The target, the membrane fusion protein subunit of a Prosthecochloris RND-family efflux transporter, or possibly one domain of it: MKYRTLCVVLALPLMLGACHPEQETSAPPEQEVVIAQVDGISEAVELPGDRMPGVAVPSDAVFRRGQLEGVQVVRGDGTVVIRWVRSGSAYDGMTEILSGIEQGEKVLFPYDLTVKEGYKAEQKQ

The starting antibody Fv: VH: QVQLQQPGAEVVKPGASVRLSCKASGYIFKLSSINWVKQRPGQGLEWIGNILPGFGSTNHNEKFKSKATLTADTSSSTAYMQLSSLTSDDSAVYYCARFQSRYYGLGYWGQGTTLTVSS VL: DVQMTQSPASLSVSVGETVTITCRASENIEESLAWYQQKQGKSPQLLVYAADKLEAGVPSRFSGSGSGTQYSLKINSLQSEDFGSYYCQHGSPKSITFGSGTKLEIK

In silico complex, binder last:
Amino acid sequence: MKYRTLCVVLALPLMLGACHPEQETSAPPEQEVVIAQVDGISEAVELPGDRMPGVAVPSDAVFRRGQLEGVQVVRGDGTVVIRWVRSGSAYDGMTEILSGIEQGEKVLFPYDLTVKEGYKAEQKQ
Amino acid sequence: QVQLQQPGAEVVKPGASVRLSCKASGYIFKLSSINWVKQRPGQGLEWIGNILPGFGSTNHNEKFKSKATLTADTSSSTAYMQLSSLTSDDSAVYYCARFQSRYYGLGYWGQGTTLTVSS
Amino acid sequence: DVQMTQSPASLSVSVGETVTITCRASENIEESLAWYQQKQGKSPQLLVYAADKLEAGVPSRFSGSGSGTQYSLKINSLQSEDFGSYYCQHGSPKSITFGSGTKLEIK
Repeated sequence: MKYRTLCVVLALPLMLGACHPEQETSAPPEQEVVIAQVDGISEAVELPGDRMPGVAVPSDAVFRRGQLEGVQVVRGDGTVVIRWVRSGSAYDGMTEILSGIEQGEKVLFPYDLTVKEGYKAEQKQ
Repeated sequence: QVQLQQPGAEVVKPGASVRLSCKASGYIFKLSSINWVKQRPGQGLEWIGNILPGFGSTNHNEKFKSKATLTADTSSSTAYMQLSSLTSDDSAVYYCARFQSRYYGLGYWGQGTTLTVSS
Repeated sequence: DVQMTQSPASLSVSVGETVTITCRASENIEESLAWYQQKQGKSPQLLVYAADKLEAGVPSRFSGSGSGTQYSLKINSLQSEDFGSYYCQHGSPKSITFGSGTKLEIK
């Protein structure tokens, strides 16, 4: 009863072919990597005792940008990225990170606004 | 409370070397850089350089790179600046100061050491 | 390297007047600018950080402002204890630059 198949005349593929899928707005061209000489790289460490699961970083690793707080994370390949975090209490020059950083991740300190995302960090000798 | 203790005065002869000290207390010494600042009589402030004690990494104003050697002893929480080949131009007050990222600047200063280079 | 141009070099003013000191950076410093007061014979003391934030204990007659390359320190209703020298500062962990200073003298 409802077995009538709609015959679709496909002029449509020519229009879809004009959508230019072959021209992806690709990733930027590979660029020369900027290497930054940095003063300190610290691991985020587990807080002692029976506190909630959390980590701490040097307080000077934490920066503010408006209402946001961040750190400069060093990835395994040395690449710097900004990580937005929520900080907690500060103790003995260390600041608790409530979210945004896992134990063992590496952060630059002091915060250095001249080190941009995508730069490679090298510990200054 | 944060304190940076410096000797009040040093008198030295031209051509000698001197080592100025800055003893820190009231914070974790290895986690903040100590910065050294020169001020000649009646003149402005000149940044000499710094050291991050936990890593020993140093940075210098190029003007002072051959004049000043920066070191730190974390066991005594003391930063040192050695000035070499002293001339009368080195007569100045030398401050140490603690850098903090929250200020992006120098929140705590020592009282300064007055260095007199005199024959 | 960021250059800091501070002006004026000196001011002679009376108690009760309003003073403005300016600091120009050679490039955008993203409000990473501090102001220091140095009284005769004393160490510099931080007044303002992040261009417009007062350090604890600093009287509200002091205010900082600016963005990009142009920054100012304003002192409303100058008091006798406010005379001395004032310095702007920009820096990074690798390099710190002071302005040349402003001597604030009582007329």

The site combines strand residues of the target, including Gly40 and Phe109, with loop residues Asp39, Asp92, Gly93, Pro110 through Lys116 and Lys124, and a helical Asp60. The binder meets it with all three heavy-chain CDRs and with CDR-L3. Numbering is sequential along each chain and follows no antibody scheme. All structures and binding effects here are computed, not measured.

Step 1, heavy-chain p.Leu52Thr: a large predicted regression from the incumbent, the best design so far and at this point the starting Fv. Leu52 in CDR-H2 rests against target Asp39 and Phe109, whereas the variant cannot be placed reliably. The shorter, more polar threonine probably fails to fill that space.

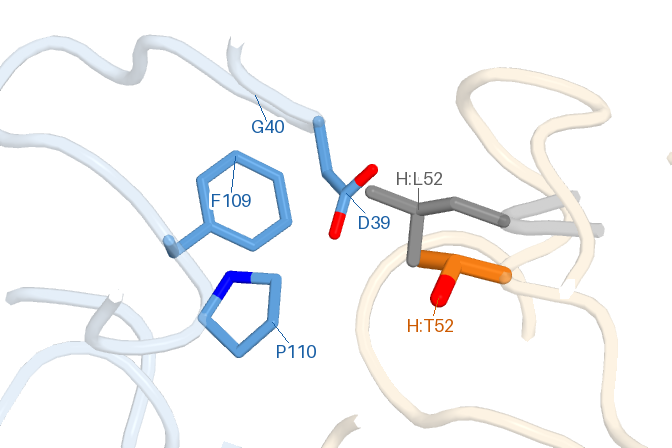
Heavy-chain p.Leu52Thr, with the old side chain gray, the new one orange, and target Asp39, Gly40, Phe109 and Pro110 blue. Throughout, dashed lines are the polar contacts of just the one model drawn; the text follows the consensus of the predictions, so the two can differ.

In step 2, according to the prediction, the heavy-chain p.Phe55Gly variant binds far worse than the incumbent. The CDR-H2 phenylalanine lies against target Gly40, Phe109 and Gln123, and with glycine no dependable complex emerges. Having no side chain at all may both empty the contact and make the loop too flexible.

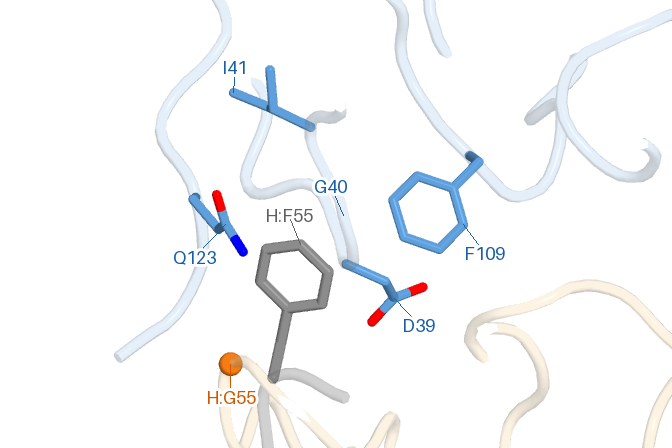
Heavy-chain p.Phe55Gly beside target Gly40, Phe109 and Gln123.

Relative to the incumbent, step 3's light-chain p.Pro93Tyr is expected to bind about the same, and it is not kept. Pro93 in CDR-L3 touches target Pro110 and Asp112. Tyrosine retains both, reaches target Tyr111 and hydrogen-bonds to Asp39. However, the binder shifts: heavy-chain Leu52 trades target Phe109 for Pro110, heavy-chain Phe55 trades Gln123 for Asp39, heavy-chain Ser57 loses its bond to the Asp39 backbone, and heavy-chain Arg102 nears the like-charged target Arg64. Gains and losses seem to cancel.

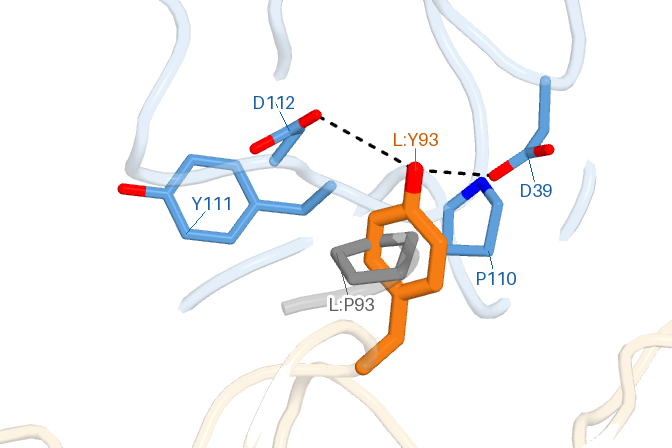
Light-chain p.Pro93Tyr among target Asp39, Pro110, Tyr111 and Asp112.

In step 4, heavy-chain p.Gln100Glu leaves the modelled hold on the target much looser than the incumbent's. Gln100 in CDR-H3 only grazes target Asp60, yet the variant has no trustworthy placement. Turning a neutral amide into a carboxylate beside that aspartate plausibly causes repulsion.

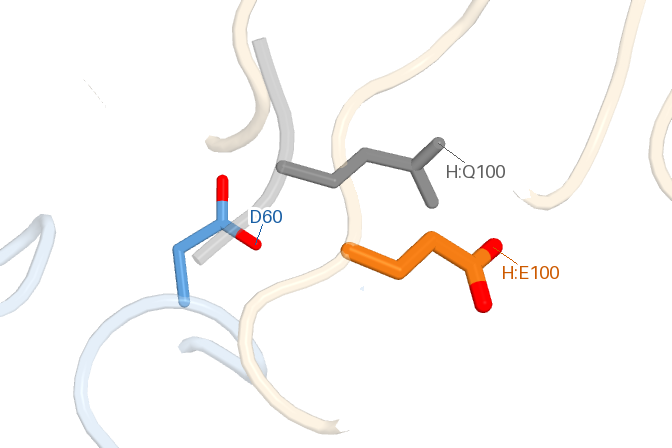
Heavy-chain p.Gln100Glu near target Asp60.

With step 5's heavy-chain p.Gln100Arg present, the hold is predicted to loosen sharply. The glancing contact with target Asp60 gives way to an uncertain complex, with no salt bridge to show for the positive charge. Since both charges fare badly, repulsion alone cannot explain this position, and neutral glutamine may support the loop's shape.

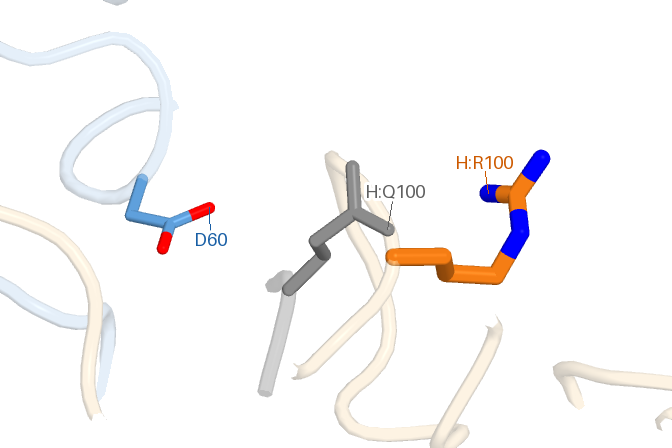
Heavy-chain p.Gln100Arg, overlaid on the incumbent's pose, near target Asp60.

Step 6, light-chain p.Lys94Asn: a large regression in computed binding. Lys94 in CDR-L3 forms a salt bridge with target Asp112 and a hydrogen bond with Thr114. The variant finds no settled position, probably because asparagine has neither the charge nor the reach to replace them.

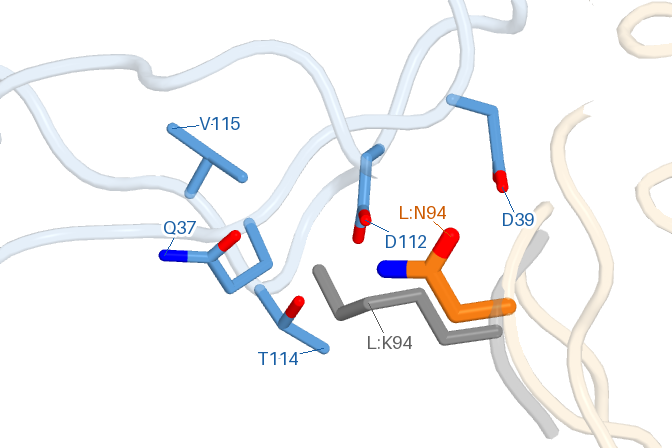
Light-chain p.Lys94Asn, overlaid on the incumbent's pose, with target Gln37, Asp112 and Thr114.

In step 7, the prediction has heavy-chain p.Ser57Tyr + light-chain p.Glu30Leu binding far worse than the incumbent. Ser57 in CDR-H2 fits against target Asp39 and Lys124 and bonds to the Asp39 backbone, while Glu30 in CDR-L1 has no consistent contact at this stage. The variant's binding mode is unresolved. Tyrosine may crowd the serine's niche, but the two mutations cannot be judged separately.

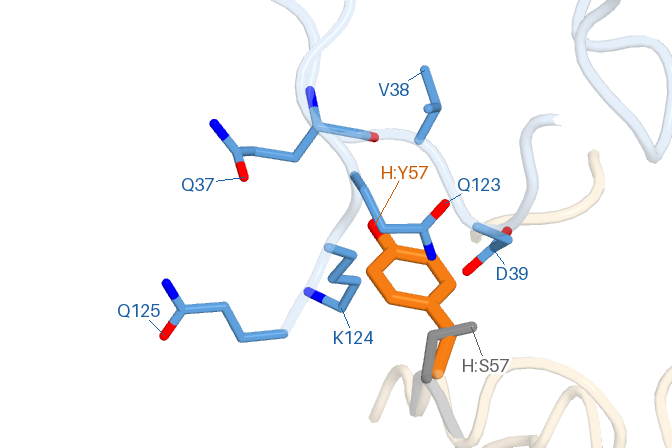
Heavy-chain p.Ser57Tyr, overlaid on the incumbent's pose, with target Asp39 and Lys124.

Relative to the incumbent, step 8's heavy-chain p.Phe99Tyr is predicted to bind better, and it is carried forward. Either ring at this CDR-H3 position sits against target Pro110, a favorable pairing of aromatic and proline. Elsewhere, light-chain Lys94 gains a hydrogen bond to the backbone of target Gln37, while heavy-chain Ser101 and Tyr104 lose theirs to the backbones of target Tyr111 and Leu113. These contacts do not readily explain the gain.

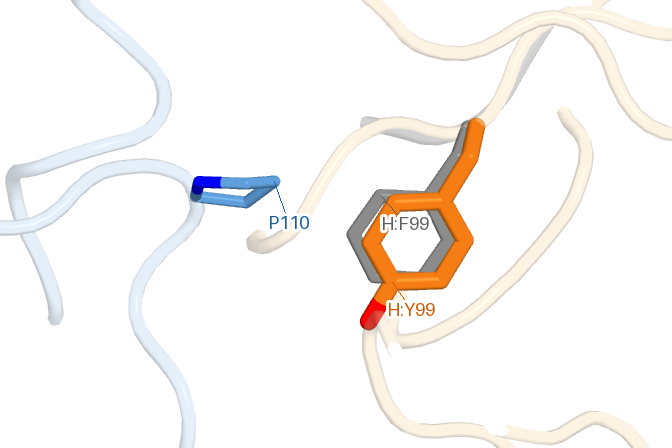
Heavy-chain p.Phe99Tyr beside target Pro110.

In step 9, heavy-chain p.Ser101Asp leaves the predicted hold far looser than the new incumbent's. Ser101 in CDR-H3 nestles against target Asp60, with hydrogen bonds involving the backbone of each. No reliable complex is obtained with aspartate, which would probably force two negative charges together.

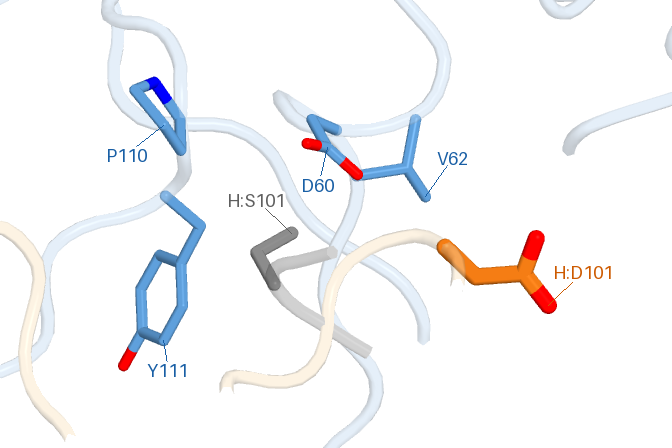
Heavy-chain p.Ser101Asp, overlaid on the incumbent's pose, with target Asp60, Val62 and Tyr111.

Once step 10's heavy-chain p.Tyr99Lys is present, the hold is expected to loosen greatly. Tyr99 covers target Pro110, whereas the lysine variant cannot be positioned with any certainty. A flexible, charged chain is presumably a poor substitute for a flat ring on this nonpolar surface.

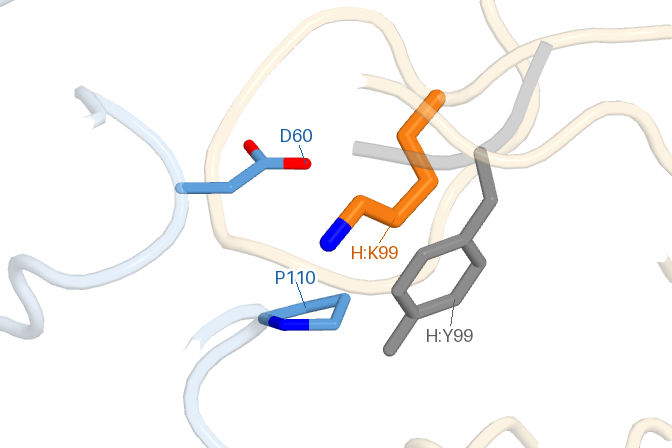
Heavy-chain p.Tyr99Lys, overlaid on the incumbent's pose, with target Asp60 and Pro110.

Step 11, light-chain p.Gly91Trp: a steep predicted regression from the incumbent. Gly91 in CDR-L3 just brushes target Leu113, and the variant yields no convincing arrangement. There may be no room for an indole, or the loop may need glycine's backbone freedom. A light contact does not necessarily mark a cavity to fill.

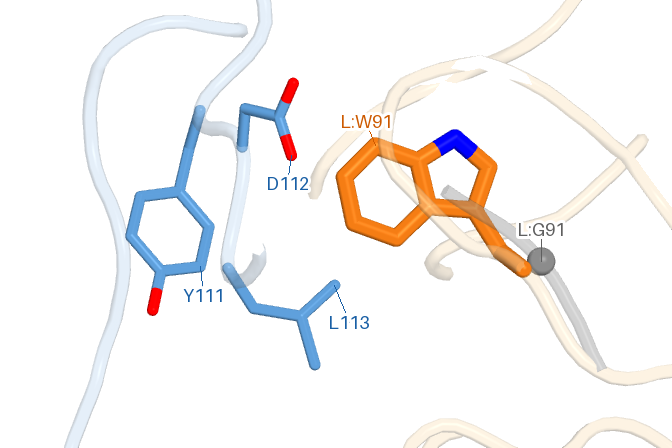
Light-chain p.Gly91Trp, overlaid on the incumbent's pose, with target Tyr111, Asp112 and Leu113.

In step 12, according to the prediction, heavy-chain p.Asn59Trp + p.Tyr99Arg binds much worse than the incumbent. Asn59 in CDR-H2 hydrogen-bonds to target Asp39 and Lys124, and Tyr99 lies on target Pro110. The variant's placement is uncertain. Tryptophan is unlikely to reproduce the amide's bridging role, and arginine may repeat lysine's problem, though neither effect is isolated.

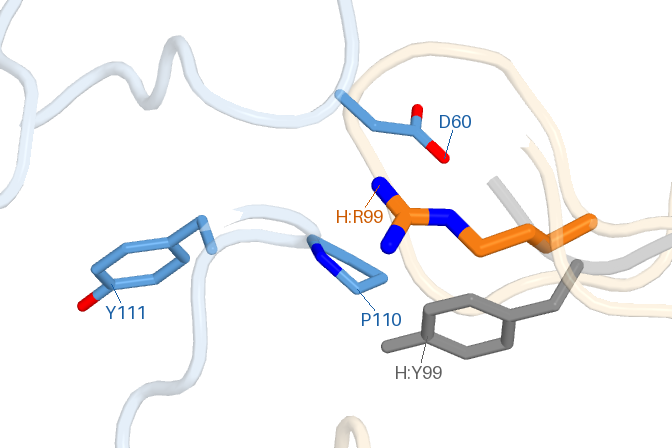
Heavy-chain p.Tyr99Arg, overlaid on the incumbent's pose, with target Asp60, Pro110 and Tyr111.

Relative to the incumbent, step 13's heavy-chain p.Ile28Thr is expected to bind better, and it is retained. Ile28 in CDR-H1 simply leans on target Asp92. Threonine hydrogen-bonds to that side chain and to the backbones of target Asp92 and Gly93. It keeps a branched shape while offering a hydroxyl to a polar loop, which apparently outweighs the lost packing of heavy-chain Ser57 against target Lys124 and of heavy-chain Tyr99 against target Pro110.

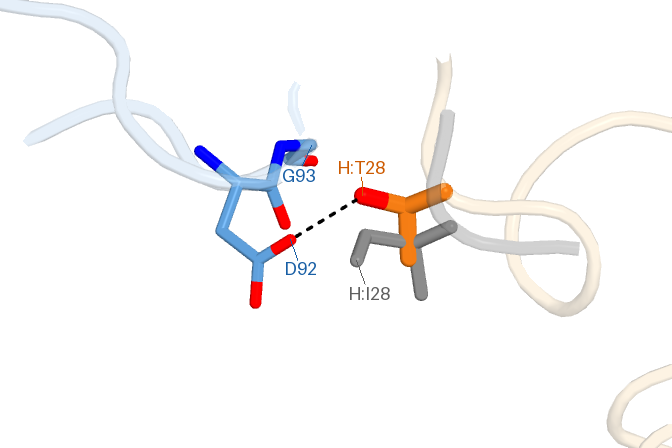
Heavy-chain p.Ile28Thr beside target Asp92 and Gly93.

In step 14, heavy-chain p.Phe55Asn + p.Thr58Glu leaves the modelled hold tighter, and both CDR-H2 mutations join the incumbent. Asn55 exchanges the ring's contacts with target Gly40, Phe109 and Gln123 for a hydrogen bond to the Asp39 backbone. Glu58 keeps threonine's main-chain bond to target Lys124, and its charge may suit that lysine, although no salt bridge appears. Heavy-chain Ser57 switches its bond from the backbone of target Asp39 to the side chain, and heavy-chain Tyr99 regains target Pro110. Neither mutation earns the credit alone, but in this pairing position 55 does not need a ring.

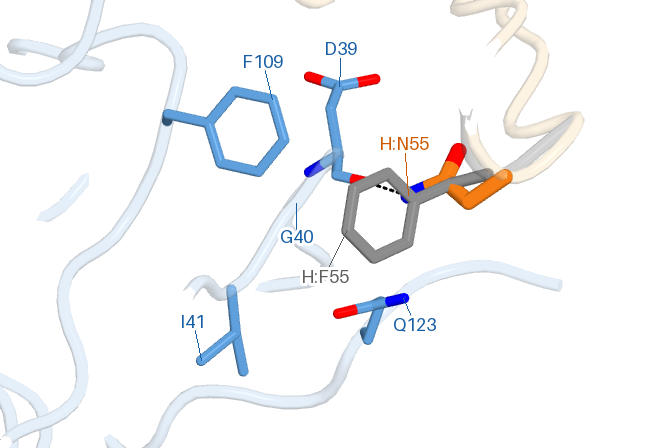
Heavy-chain p.Phe55Asn with target Asp39, Gly40, Phe109 and Gln123.

With step 15's light-chain p.Glu30Arg present, the hold is predicted to loosen, so the incumbent stands. Glu30 in CDR-L1 now touches target Leu113 and forms a salt bridge with Lys116. Arginine keeps the Leu113 contact and bonds to its backbone, but brings positive charge close to target Arg65 and Lys116. Replacing attraction with repulsion likely costs more than is recovered by that bond and one gained between light-chain Lys94 and target Thr114.

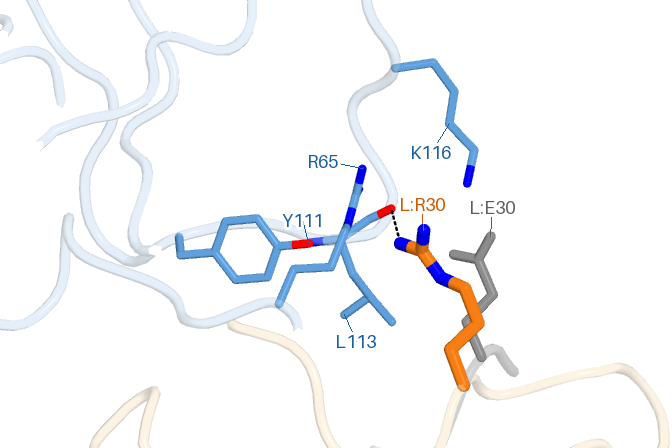
Light-chain p.Glu30Arg with target Arg65, Leu113 and Lys116.

The best design overall carries heavy-chain p.Ile28Thr + p.Phe55Asn + p.Thr58Glu + p.Phe99Tyr and is predicted to bind far better than the start, with a confidently modelled interface.

Its sequence: VH: QVQLQQPGAEVVKPGASVRLSCKASGYTFKLSSINWVKQRPGQGLEWIGNILPGNGSENHNEKFKSKATLTADTSSSTAYMQLSSLTSDDSAVYYCARYQSRYYGLGYWGQGTTLTVSS VL: DVQMTQSPASLSVSVGETVTITCRASENIEESLAWYQQKQGKSPQLLVYAADKLEAGVPSRFSGSGSGTQYSLKINSLQSEDFGSYYCQHGSPKSITFGSGTKLEIK

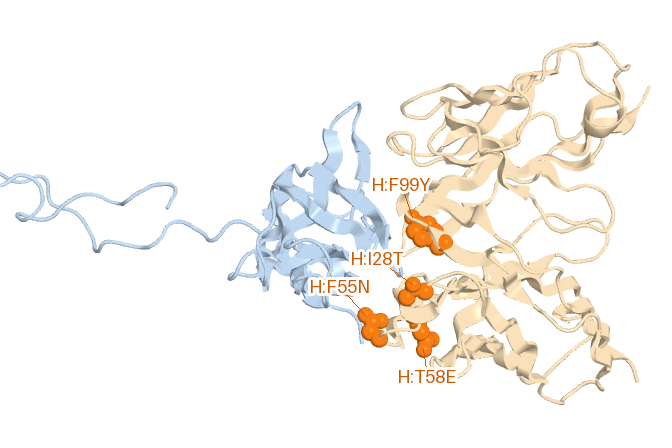
The final complex, with the target pale blue, the binder pale orange and side chains that differ from the start as orange spheres.

The predictions favor compact hydrogen-bonding residues opposite the target's aspartates: heavy-chain Thr28 at the Asp92–Gly93 backbone, heavy-chain Asn55, Ser57 and Asn59 around Asp39, and heavy-chain Ser101 at Asp60. Asn55 is supported only together with heavy-chain Glu58, whose backbone joins Asn59 in holding target Lys124. On the nonpolar surfaces, the favored design sets heavy-chain Leu31 and Leu52 against target Phe109, heavy-chain Tyr99 against Pro110, and heavy-chain Tyr104 against Tyr111 and Leu113. Light-chain Glu30 and Lys94 supply complementary charges for target Lys116 and Asp112, respectively, while light-chain position 93 accepts proline or tyrosine.

They disfavor charge at heavy-chain position 100, aspartate at 101, a basic residue at 99, threonine at 52 and glycine at 55. On the light-chain side, they argue against tryptophan at 91 and against giving up either salt bridge. Large aromatics at heavy-chain 57 and 59 also warrant caution, though that evidence comes only from paired mutations.